# Substitutions in a nanobody against a cupin type-2 domain-containing protein

The target was a cupin type-2 domain-containing protein.

Target sequence: MGDTSVKKVESRHSPKGEMGQKYLASGVRVAMRLWEDEPPAEAKPASTRDYETVGFVLKGRAELHLEGQTILLNPGDSWLVPRGASHTYKILETFSAVEATSPVSSAHGRDEHEAPKGAKA

Starting nanobody (VHH), numbered sequentially along the chain: EVQLVESGGGLVQPGGSLRLSCAASGFTFSYNAMSWVRQAPGKGLEWIGRIYAKGYMYYNPSLKSLVTISRDNSKNTLYLQMNSLRAEDTATYYCAKPDGSVVVSPDSIDGLAYWGQGTTVTVSS

Structure prediction before any mutation:
Amino acid sequence: MGDTSVKKVESRHSPKGEMGQKYLASGVRVAMRLWEDEPPAEAKPASTRDYETVGFVLKGRAELHLEGQTILLNPGDSWLVPRGASHTYKILETFSAVEATSPVSSAHGRDEHEAPKGAKA
Amino acid sequence: EVQLVESGGGLVQPGGSLRLSCAASGFTFSYNAMSWVRQAPGKGLEWIGRIYAKGYMYYNPSLKSLVTISRDNSKNTLYLQMNSLRAEDTATYYCAKPDGSVVVSPDSIDGLAYWGQGTTVTVSS
Repeated sequence: MGDTSVKKVESRHSPKGEMGQKYLASGVRVAMRLWEDEPPAEAKPASTRDYETVGFVLKGRAELHLEGQTILLNPGDSWLVPRGASHTYKILETFSAVEATSPVSSAHGRDEHEAPKGAKA
Repeated sequence: EVQLVESGGGLVQPGGSLRLSCAASGFTFSYNAMSWVRQAPGKGLEWIGRIYAKGYMYYNPSLKSLVTISRDNSKNTLYLQMNSLRAEDTATYYCAKPDGSVVVSPDSIDGLAYWGQGTTVTVSS
């Protein structure tokens, strides 16, 4: 059963995560995040997450650097970051995208079940 | 150029154990996911598992109790430990790495662009 207390989240009021994404709707098992007009920037150091992410590019361009691969992300593209994969992004042109995570990331403050020791964002 | 060379195959008795190695060169091994895949005689490719650069592992659920994947980034070497081997584990075992054009799920073989020559394991009495 998803969270029935919040049905709509307006992106202009959403909090931001570590990478500057805004947190959007969140259910019990799946949550959404928004990259809103992220300016061009070099890649930050790679990190891992204890959740899987899929994304969809709204506008702009970015490189996903993942496990030694470099994937160009253009408007209309979708991408996958598997749980545990070391990754980062380089923003090439002002970038906007939506993401969905499963399970719900620690950035939304909820876990689907008892988390392993040292759960990370 | 990317090179992957498997070794450690051979004849082993049922119930035995074997450790395969994959020596990697021509790329930064410590940045890359690596996978093991096998092919039994006359069968299709079967994904065994994938290990990410920082050690996170995915295993084929049907093989998870039989295998352990590890890596030594200082030696550019990927390992497959196999235990309690059975006749159906007879196969050629390959190490492989993805290439950067598509991100696929950890259990996919479709994104594996570079393959070793394979090492053959025969489980027989």

All structures and binding effects described here were inferred by computation, and none was measured.

## Ala33Arg

The starting nanobody served as the first template, meaning the best design so far. Ala33Arg replaced a CDR1 alanine that lay against target Glu67 and hydrogen-bonded to it through the binder's backbone. Relative to the template, the substitution made the predicted interaction much weaker.

The variant could not be placed reliably on the target. Although arginine complements glutamate in charge, this close contact probably left no room for so long a side chain.

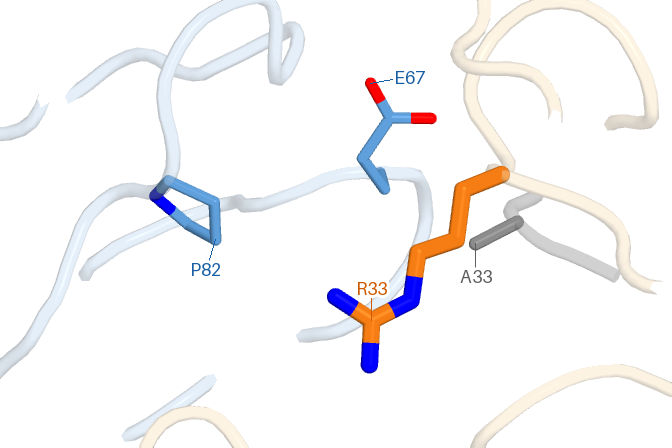
Ala33Arg is shown with the old side chain in gray, the new one in orange, and target Glu67 and Pro82 in blue. In every panel, a dashed line is a polar contact in that particular model; the text goes by what most predictions agree on, which may be fewer bonds.

## Tyr58Glu

Tyr58Glu replaced a CDR2 tyrosine that hydrogen-bonded to the backbone of target Arg83. The variant's computed affinity was far lower than the template's.

No dependable binding geometry emerged. Glutamate is shorter than tyrosine and, when charged, cannot donate a hydrogen bond, so it presumably could not reproduce the link to the target's backbone.

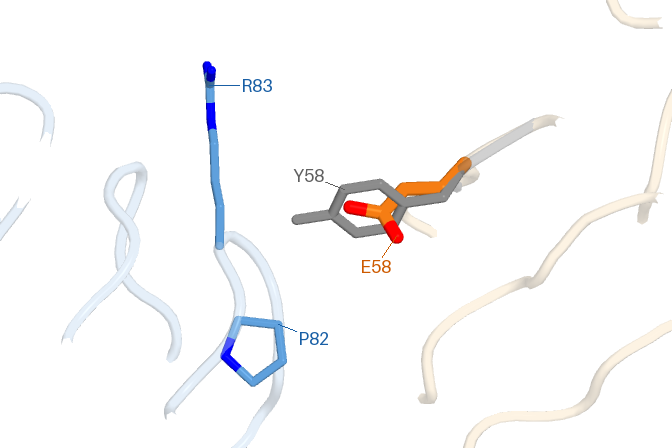
Tyr58Glu is overlaid on the template's pose beside target Pro82 and Arg83.

## Gly100Ser

Gly100Ser added a small polar side chain in CDR3, where glycine only grazed target Gln69, Thr70 and Ile71. According to the model, it likely had little effect on binding, and glycine was retained.

Ser100 formed a hydrogen bond from its backbone to target Gln69. Such a bond does not require a serine side chain, which may explain why it brought no advantage.

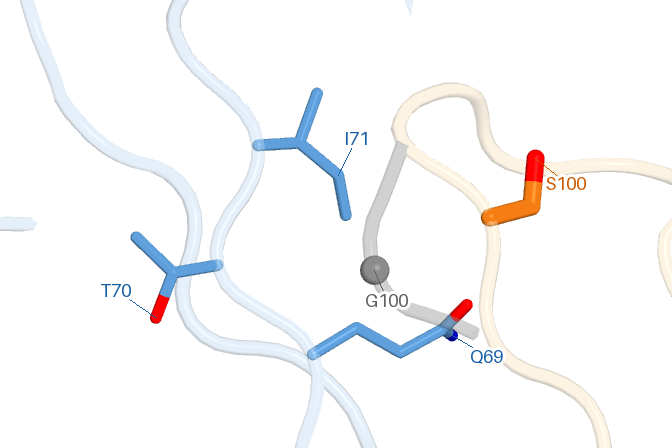
Gly100Ser is shown with target Gln69, Thr70 and Ile71.

## Ser101Val

Ser101Val altered the next CDR3 residue, which made slight contact with target Gln69 and Ile71. Bearing this substitution, the binder was predicted to bind less strongly than the template.

The modelled complex was uncertain, and the serine's sparse contacts did not explain the loss. A branched, nonpolar side chain may have disfavored the loop shape used by the neighboring residues.

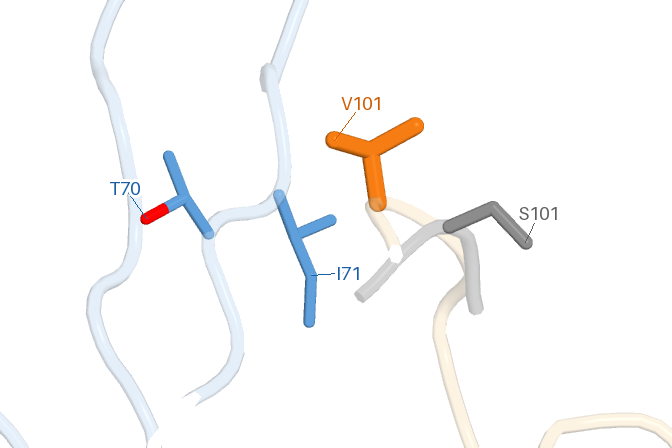
Ser101Val appears beside target Thr70 and Ile71.

## Tyr52Trp

Tyr52Trp enlarged a CDR2 aromatic residue that rested against Glu67, Pro82, Gly84 and Ala85 in the target's loops. On the prediction alone, the variant may well have bound far less tightly than the template.

Its position on the target was unresolved. Tryptophan kept the aromatic character, so the site appeared to need something more specific, perhaps the dimensions of tyrosine's single ring or its hydroxyl.

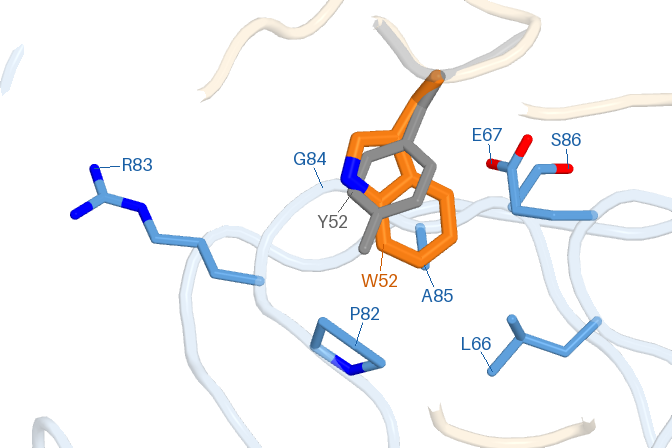
Tyr52Trp is overlaid on the template's pose among target Leu66, Glu67, Pro82, Arg83, Gly84, Ala85 and Ser86.

## Ala53Ser

Ala53Ser added a hydroxyl to a CDR2 residue whose backbone hydrogen-bonded to target Glu67. The variant was expected to bind much more tightly than the template, and it became the new template.

Ser53 kept the backbone bond and added a side-chain hydrogen bond to Glu67. Elsewhere, binder Val103 gained contact with target Pro82. A hydroxyl is a good donor for a carboxylate, and serine probably supplied one without crowding the existing contact.

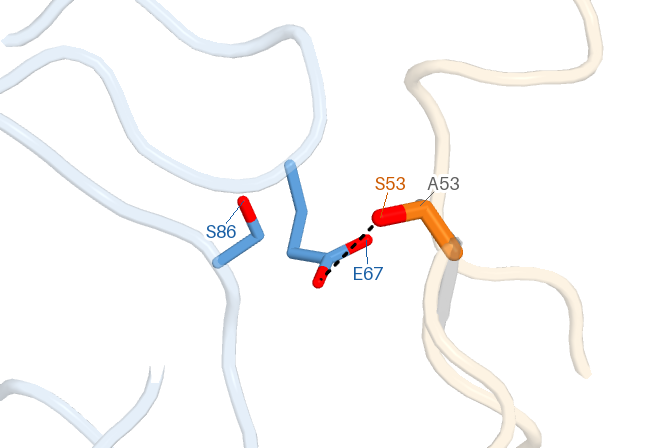
Ala53Ser is shown with target Glu67 and Ser86.

## Tyr52Glu

Tyr52Glu put an acidic side chain in place of the CDR2 ring that lay against target Glu67, Pro82, Gly84 and Ala85. Relative to the template, which now carried Ser53, it made the modelled interaction far weaker.

No reliable bound arrangement was found. The substitution removed a broad packing surface and may also have placed a repelling negative charge near target Glu67.

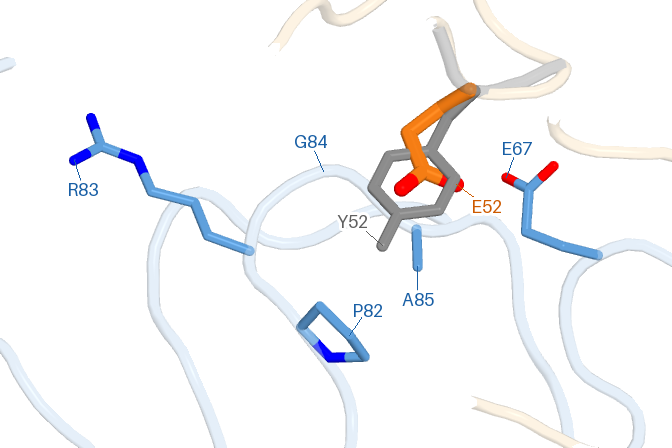
Tyr52Glu is superimposed on the template's pose with target Glu67, Pro82, Arg83, Gly84 and Ala85.

## Asp99Leu

Asp99Leu exchanged a charged CDR3 residue for a hydrophobic one. The backbone of Asp99 had hydrogen-bonded to target Gln69 in the starting design, but in this template the contact was marginal. The variant's predicted affinity was much lower than the template's.

Leu99 made no persistent contact with the target, the binder shifted, and its Val103 lost contact with target Pro82. The aspartate may therefore have acted indirectly, by supporting the conformation of CDR3.

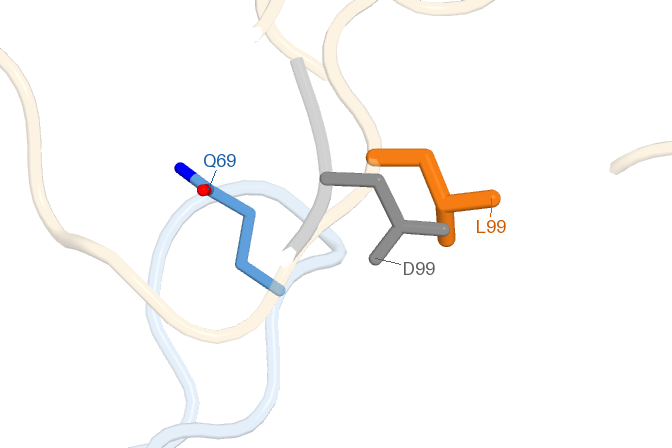
Asp99Leu is shown near target Gln69.

## Tyr31Ser

Tyr31Ser removed an aromatic ring from a CDR1 residue whose backbone hydrogen-bonded to the backbone of target Gly68. The model indicated that it likely enhanced binding, and Ser31 joined Ser53 in the template.

Ser31 made the same backbone bond, so the contacts did not account for the gain. One possibility was that the bulky ring hindered the fit of the loop while contributing no packing against the target.

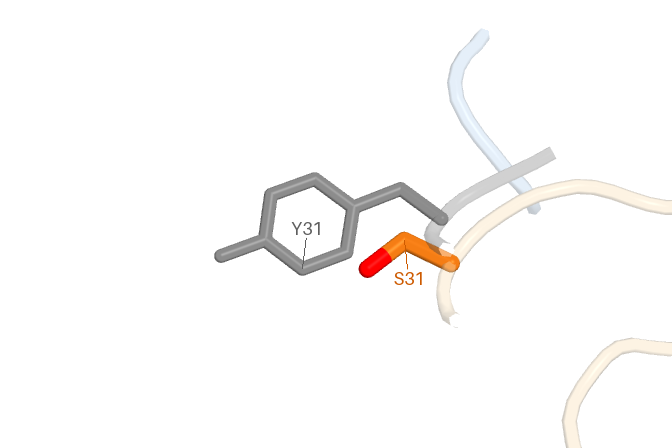
Tyr31Ser is shown with no target residue close enough to be drawn.

## Pro106Ser

Pro106Ser replaced a CDR3 proline that sat against target Pro82. With this substitution, the binder was computed to bind much less strongly than the template.

Ser106 had no lasting contact with the target. Proline offers a compact nonpolar ring and restricts the backbone, and the polar, more flexible serine probably gave up both benefits.

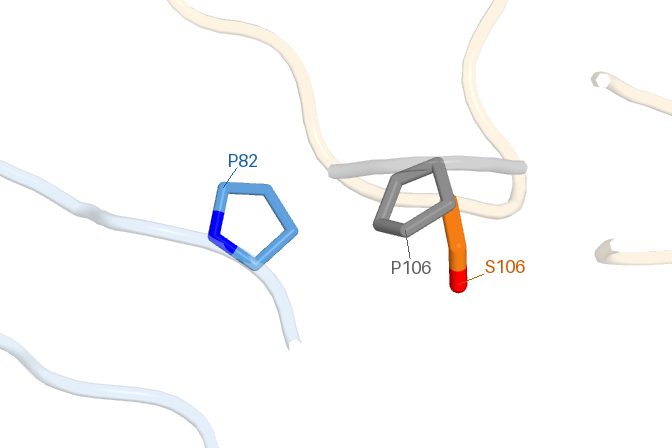
Pro106Ser appears with target Pro82.

## Pro98Asp

Pro98Asp introduced a charge near the start of CDR3, where the template's proline only brushed target Gln69. Judged by the prediction, the variant may well have bound far less tightly than the template.

Asp98 also made only slight contact with Gln69. Binder Tyr58 gained packing against target Arg83, but binder Val102 lost its backbone hydrogen bond to Gln69. This loss further along the loop suggested that the proline helped hold CDR3 in position against the target strand.

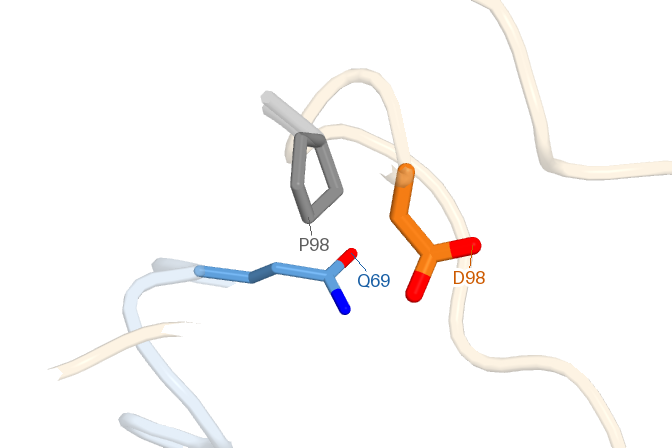
Pro98Asp is shown beside target Gln69.

## Asn32Lys

Asn32Lys placed a long, basic side chain at a CDR1 position that lightly touched target Glu67 and Gly68. The variant was expected to bind much less tightly than the template.

Lys32 lay against Gly68, but the hydrogen bond between the backbones of binder Ser31 and target Gly68 disappeared. Accommodating lysine probably displaced the CDR1 backbone, a cost that any attraction to Glu67 did not offset.

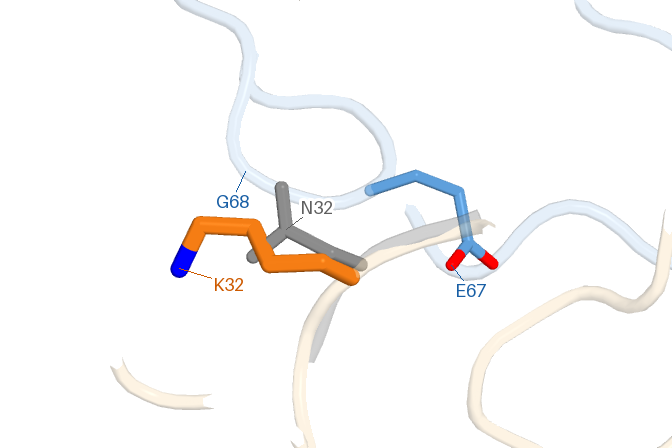
Asn32Lys is shown with target Glu67 and Gly68.

## Pro106Ile

Pro106Ile put a branched hydrophobic residue in place of the CDR3 proline that contacted target Pro82. Relative to the template, it made the predicted interaction far weaker.

Ile106 still met Pro82, and binder Pro98 gained contact with target Gln69. However, binder Gly100 lost the backbone hydrogen bond to Gln69 that it made in the template, and binder Val103 lost contact with target Leu66 and Pro82. Together with Pro106Ser, this suggested that nonpolar contact was insufficient and that proline's ring also organized the loop.

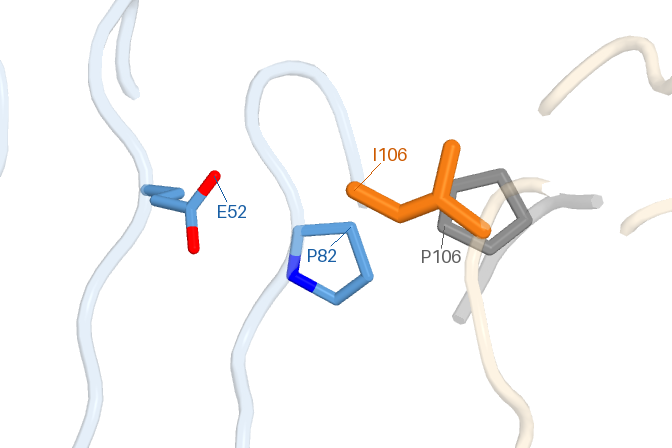
Pro106Ile appears with target Glu52 and Pro82.

## Ser105Arg

Ser105Arg introduced a large, positively charged residue at a CDR3 position that only grazed target Leu80. The variant's computed affinity was higher than the template's, and Arg105 was carried forward with Ser31 and Ser53.

Arg105 remained in marginal contact with Leu80, while binder Tyr58 gained packing against target Arg83. The arginine made no salt bridge to the target, and its own contacts left the improvement unexplained. An indirect effect on loop shape or overall charge was possible.

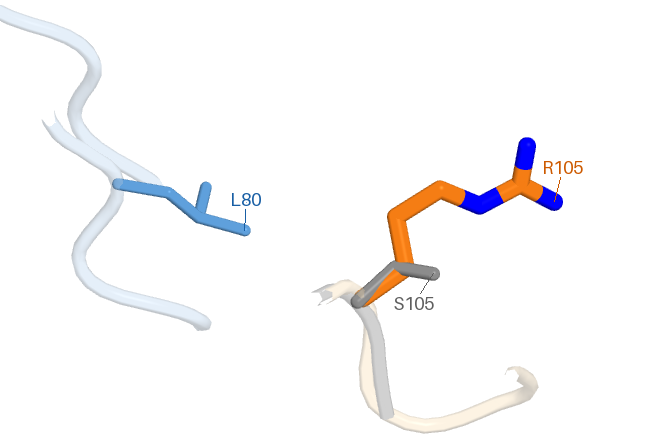
Ser105Arg is shown near target Leu80.

## Ser31Ile

Ser31Ile placed a hydrophobic side chain on the CDR1 residue whose backbone paired with that of target Gly68. By the model's account, it likely left binding about the same, and the template kept Ser31.

Ile31 preserved the hydrogen bond, as tyrosine and serine had. The position thus seemed to act mainly through its backbone, accepting a polar or aliphatic side chain more readily than the larger tyrosine.

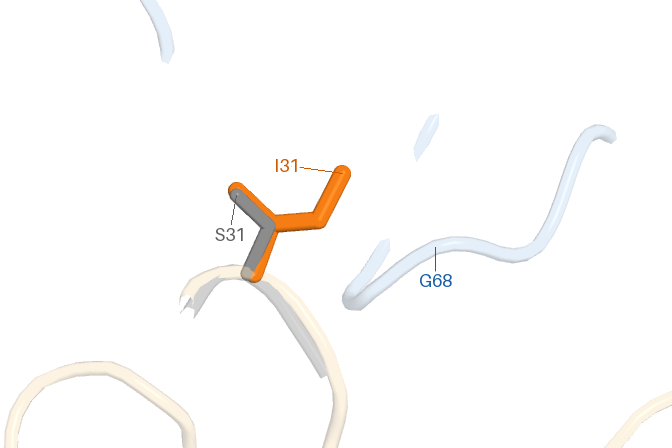
Ser31Ile is shown beside target Gly68.

## Ser53Phe

Ser53Phe replaced the CDR2 serine that hydrogen-bonded to target Glu67 through both backbone and side chain. Carrying phenylalanine, the binder was predicted to bind far less strongly than the template.

The model gave no trustworthy placement for this variant. Phenylalanine lacks the hydroxyl, but so did alanine, which had supported a defined complex. Crowding near Glu67 was therefore a likely additional cause.

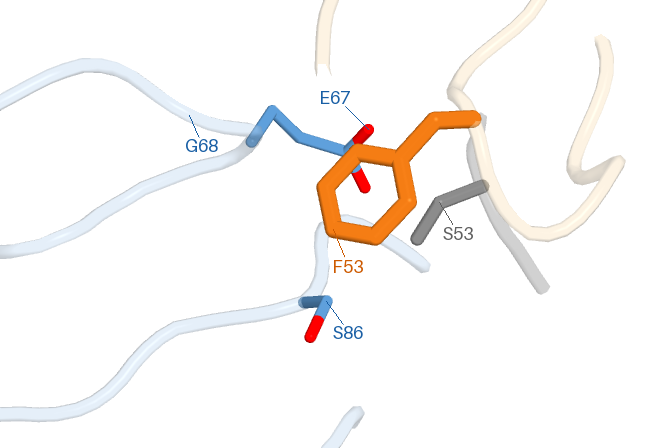
Ser53Phe appears with target Glu67, Gly68 and Ser86.

## Tyr52Asp

Tyr52Asp put a short acidic residue in place of the CDR2 tyrosine that contacted target Glu67, Pro82, Gly84 and Ala85. As modelled, the variant may well have bound much less tightly than the template.

Its binding mode could not be established. Like glutamate, aspartate probably lost the ring's packing and repelled Glu67. Since tryptophan had also fared poorly, the site appeared closely matched to tyrosine.

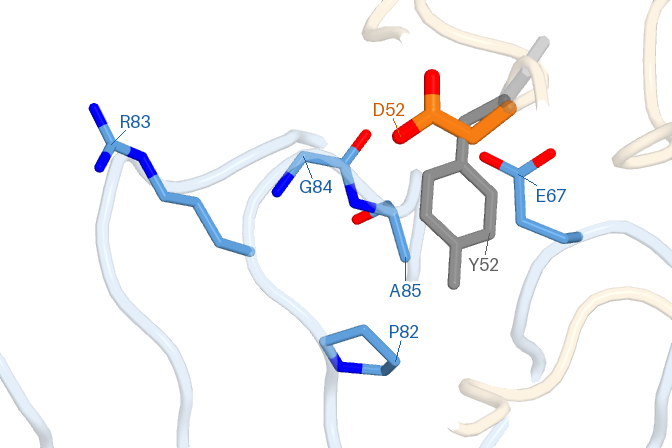
Tyr52Asp is laid onto the template's pose with target Glu67, Pro82, Arg83, Gly84 and Ala85.

## Val103Gln

Val103Gln introduced a longer, polar side chain in CDR3, where valine nestled against target Leu66, Ile71, Leu80 and Pro82. The variant was expected to bind far less tightly than the template.

Gln103 kept contact with Ile71 and Leu80 and hydrogen-bonded to the backbone of Leu80, but it lost Leu66 and Pro82, and the binder shifted. The new bond apparently could not compensate for poorer coverage of this hydrophobic patch.

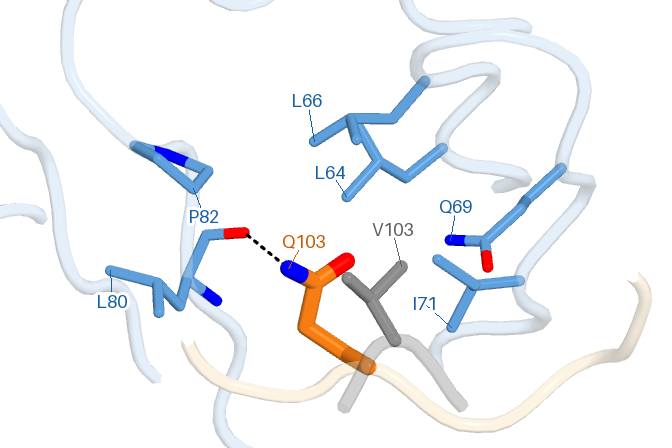
Val103Gln is shown among target Leu64, Leu66, Gln69, Ile71, Leu80 and Pro82.

## Tyr31Ser + Ala53Ser + Ser105Arg

The best design overall carried Tyr31Ser + Ala53Ser + Ser105Arg. It was predicted to bind much more strongly than the starting nanobody, and its interface was modelled with confidence.

Final sequence: EVQLVESGGGLVQPGGSLRLSCAASGFTFSSNAMSWVRQAPGKGLEWIGRIYSKGYMYYNPSLKSLVTISRDNSKNTLYLQMNSLRAEDTATYYCAKPDGSVVVRPDSIDGLAYWGQGTTVTVSS

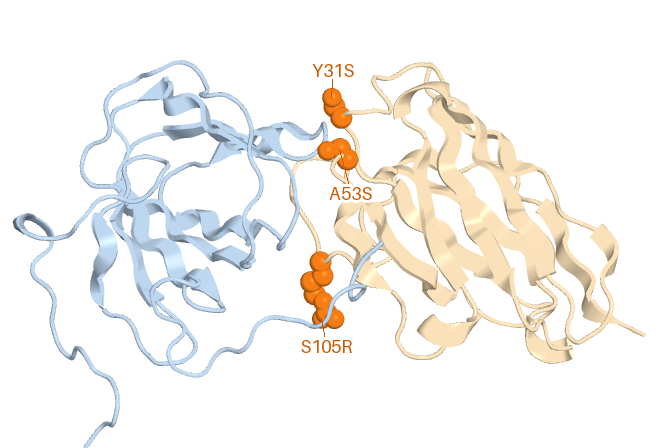
The whole final complex is shown with the target in pale blue, the binder in pale orange, and the side chains that differ from the start as orange spheres.

## What the predictions favored

At the target's Glu67 and Gly68 loop, the predictions favored close backbone contact and compact side chains. Binder Ala33 and Ser53 both hydrogen-bonded to Glu67 through their backbones, and the hydroxyl of Ser53 added a further bond. Binder position 31 paired with the backbone of Gly68 and did about equally well with serine or isoleucine. The long or bulky residues tried at binder positions 32, 33 and 53 were strongly disfavored, even when their charge complemented Glu67.

At the target loop from Pro82 to Ala85, the favored design relied on CDR2 tyrosines. Tyr52 supplied broad packing that neither tryptophan nor an acidic residue could replace, and Tyr58, which bonded to the backbone of target Arg83, did not tolerate glutamate. Binder Tyr56 also engaged target Arg83 and Gly84, and binder Lys54 touched target Thr48, although neither position was varied.

In CDR3, the predictions favored a compact hydrophobic residue, Val103, on the target's Leu66, Ile71, Leu80 and Pro82 patch, with binder Pro106 against Pro82 and the backbones of binder Gly100 and Val102 bonded to target Gln69. Arginine was preferred to serine at binder position 105 for reasons that remained unclear. Binder Pro98, Asp99 and Ser101 were best retained despite little direct contact, probably because they shaped the loop. Overall, the predictions favored preserving the backbone hydrogen bonds and hydrophobic packing, and avoiding substitutions that gained a new contact at their expense.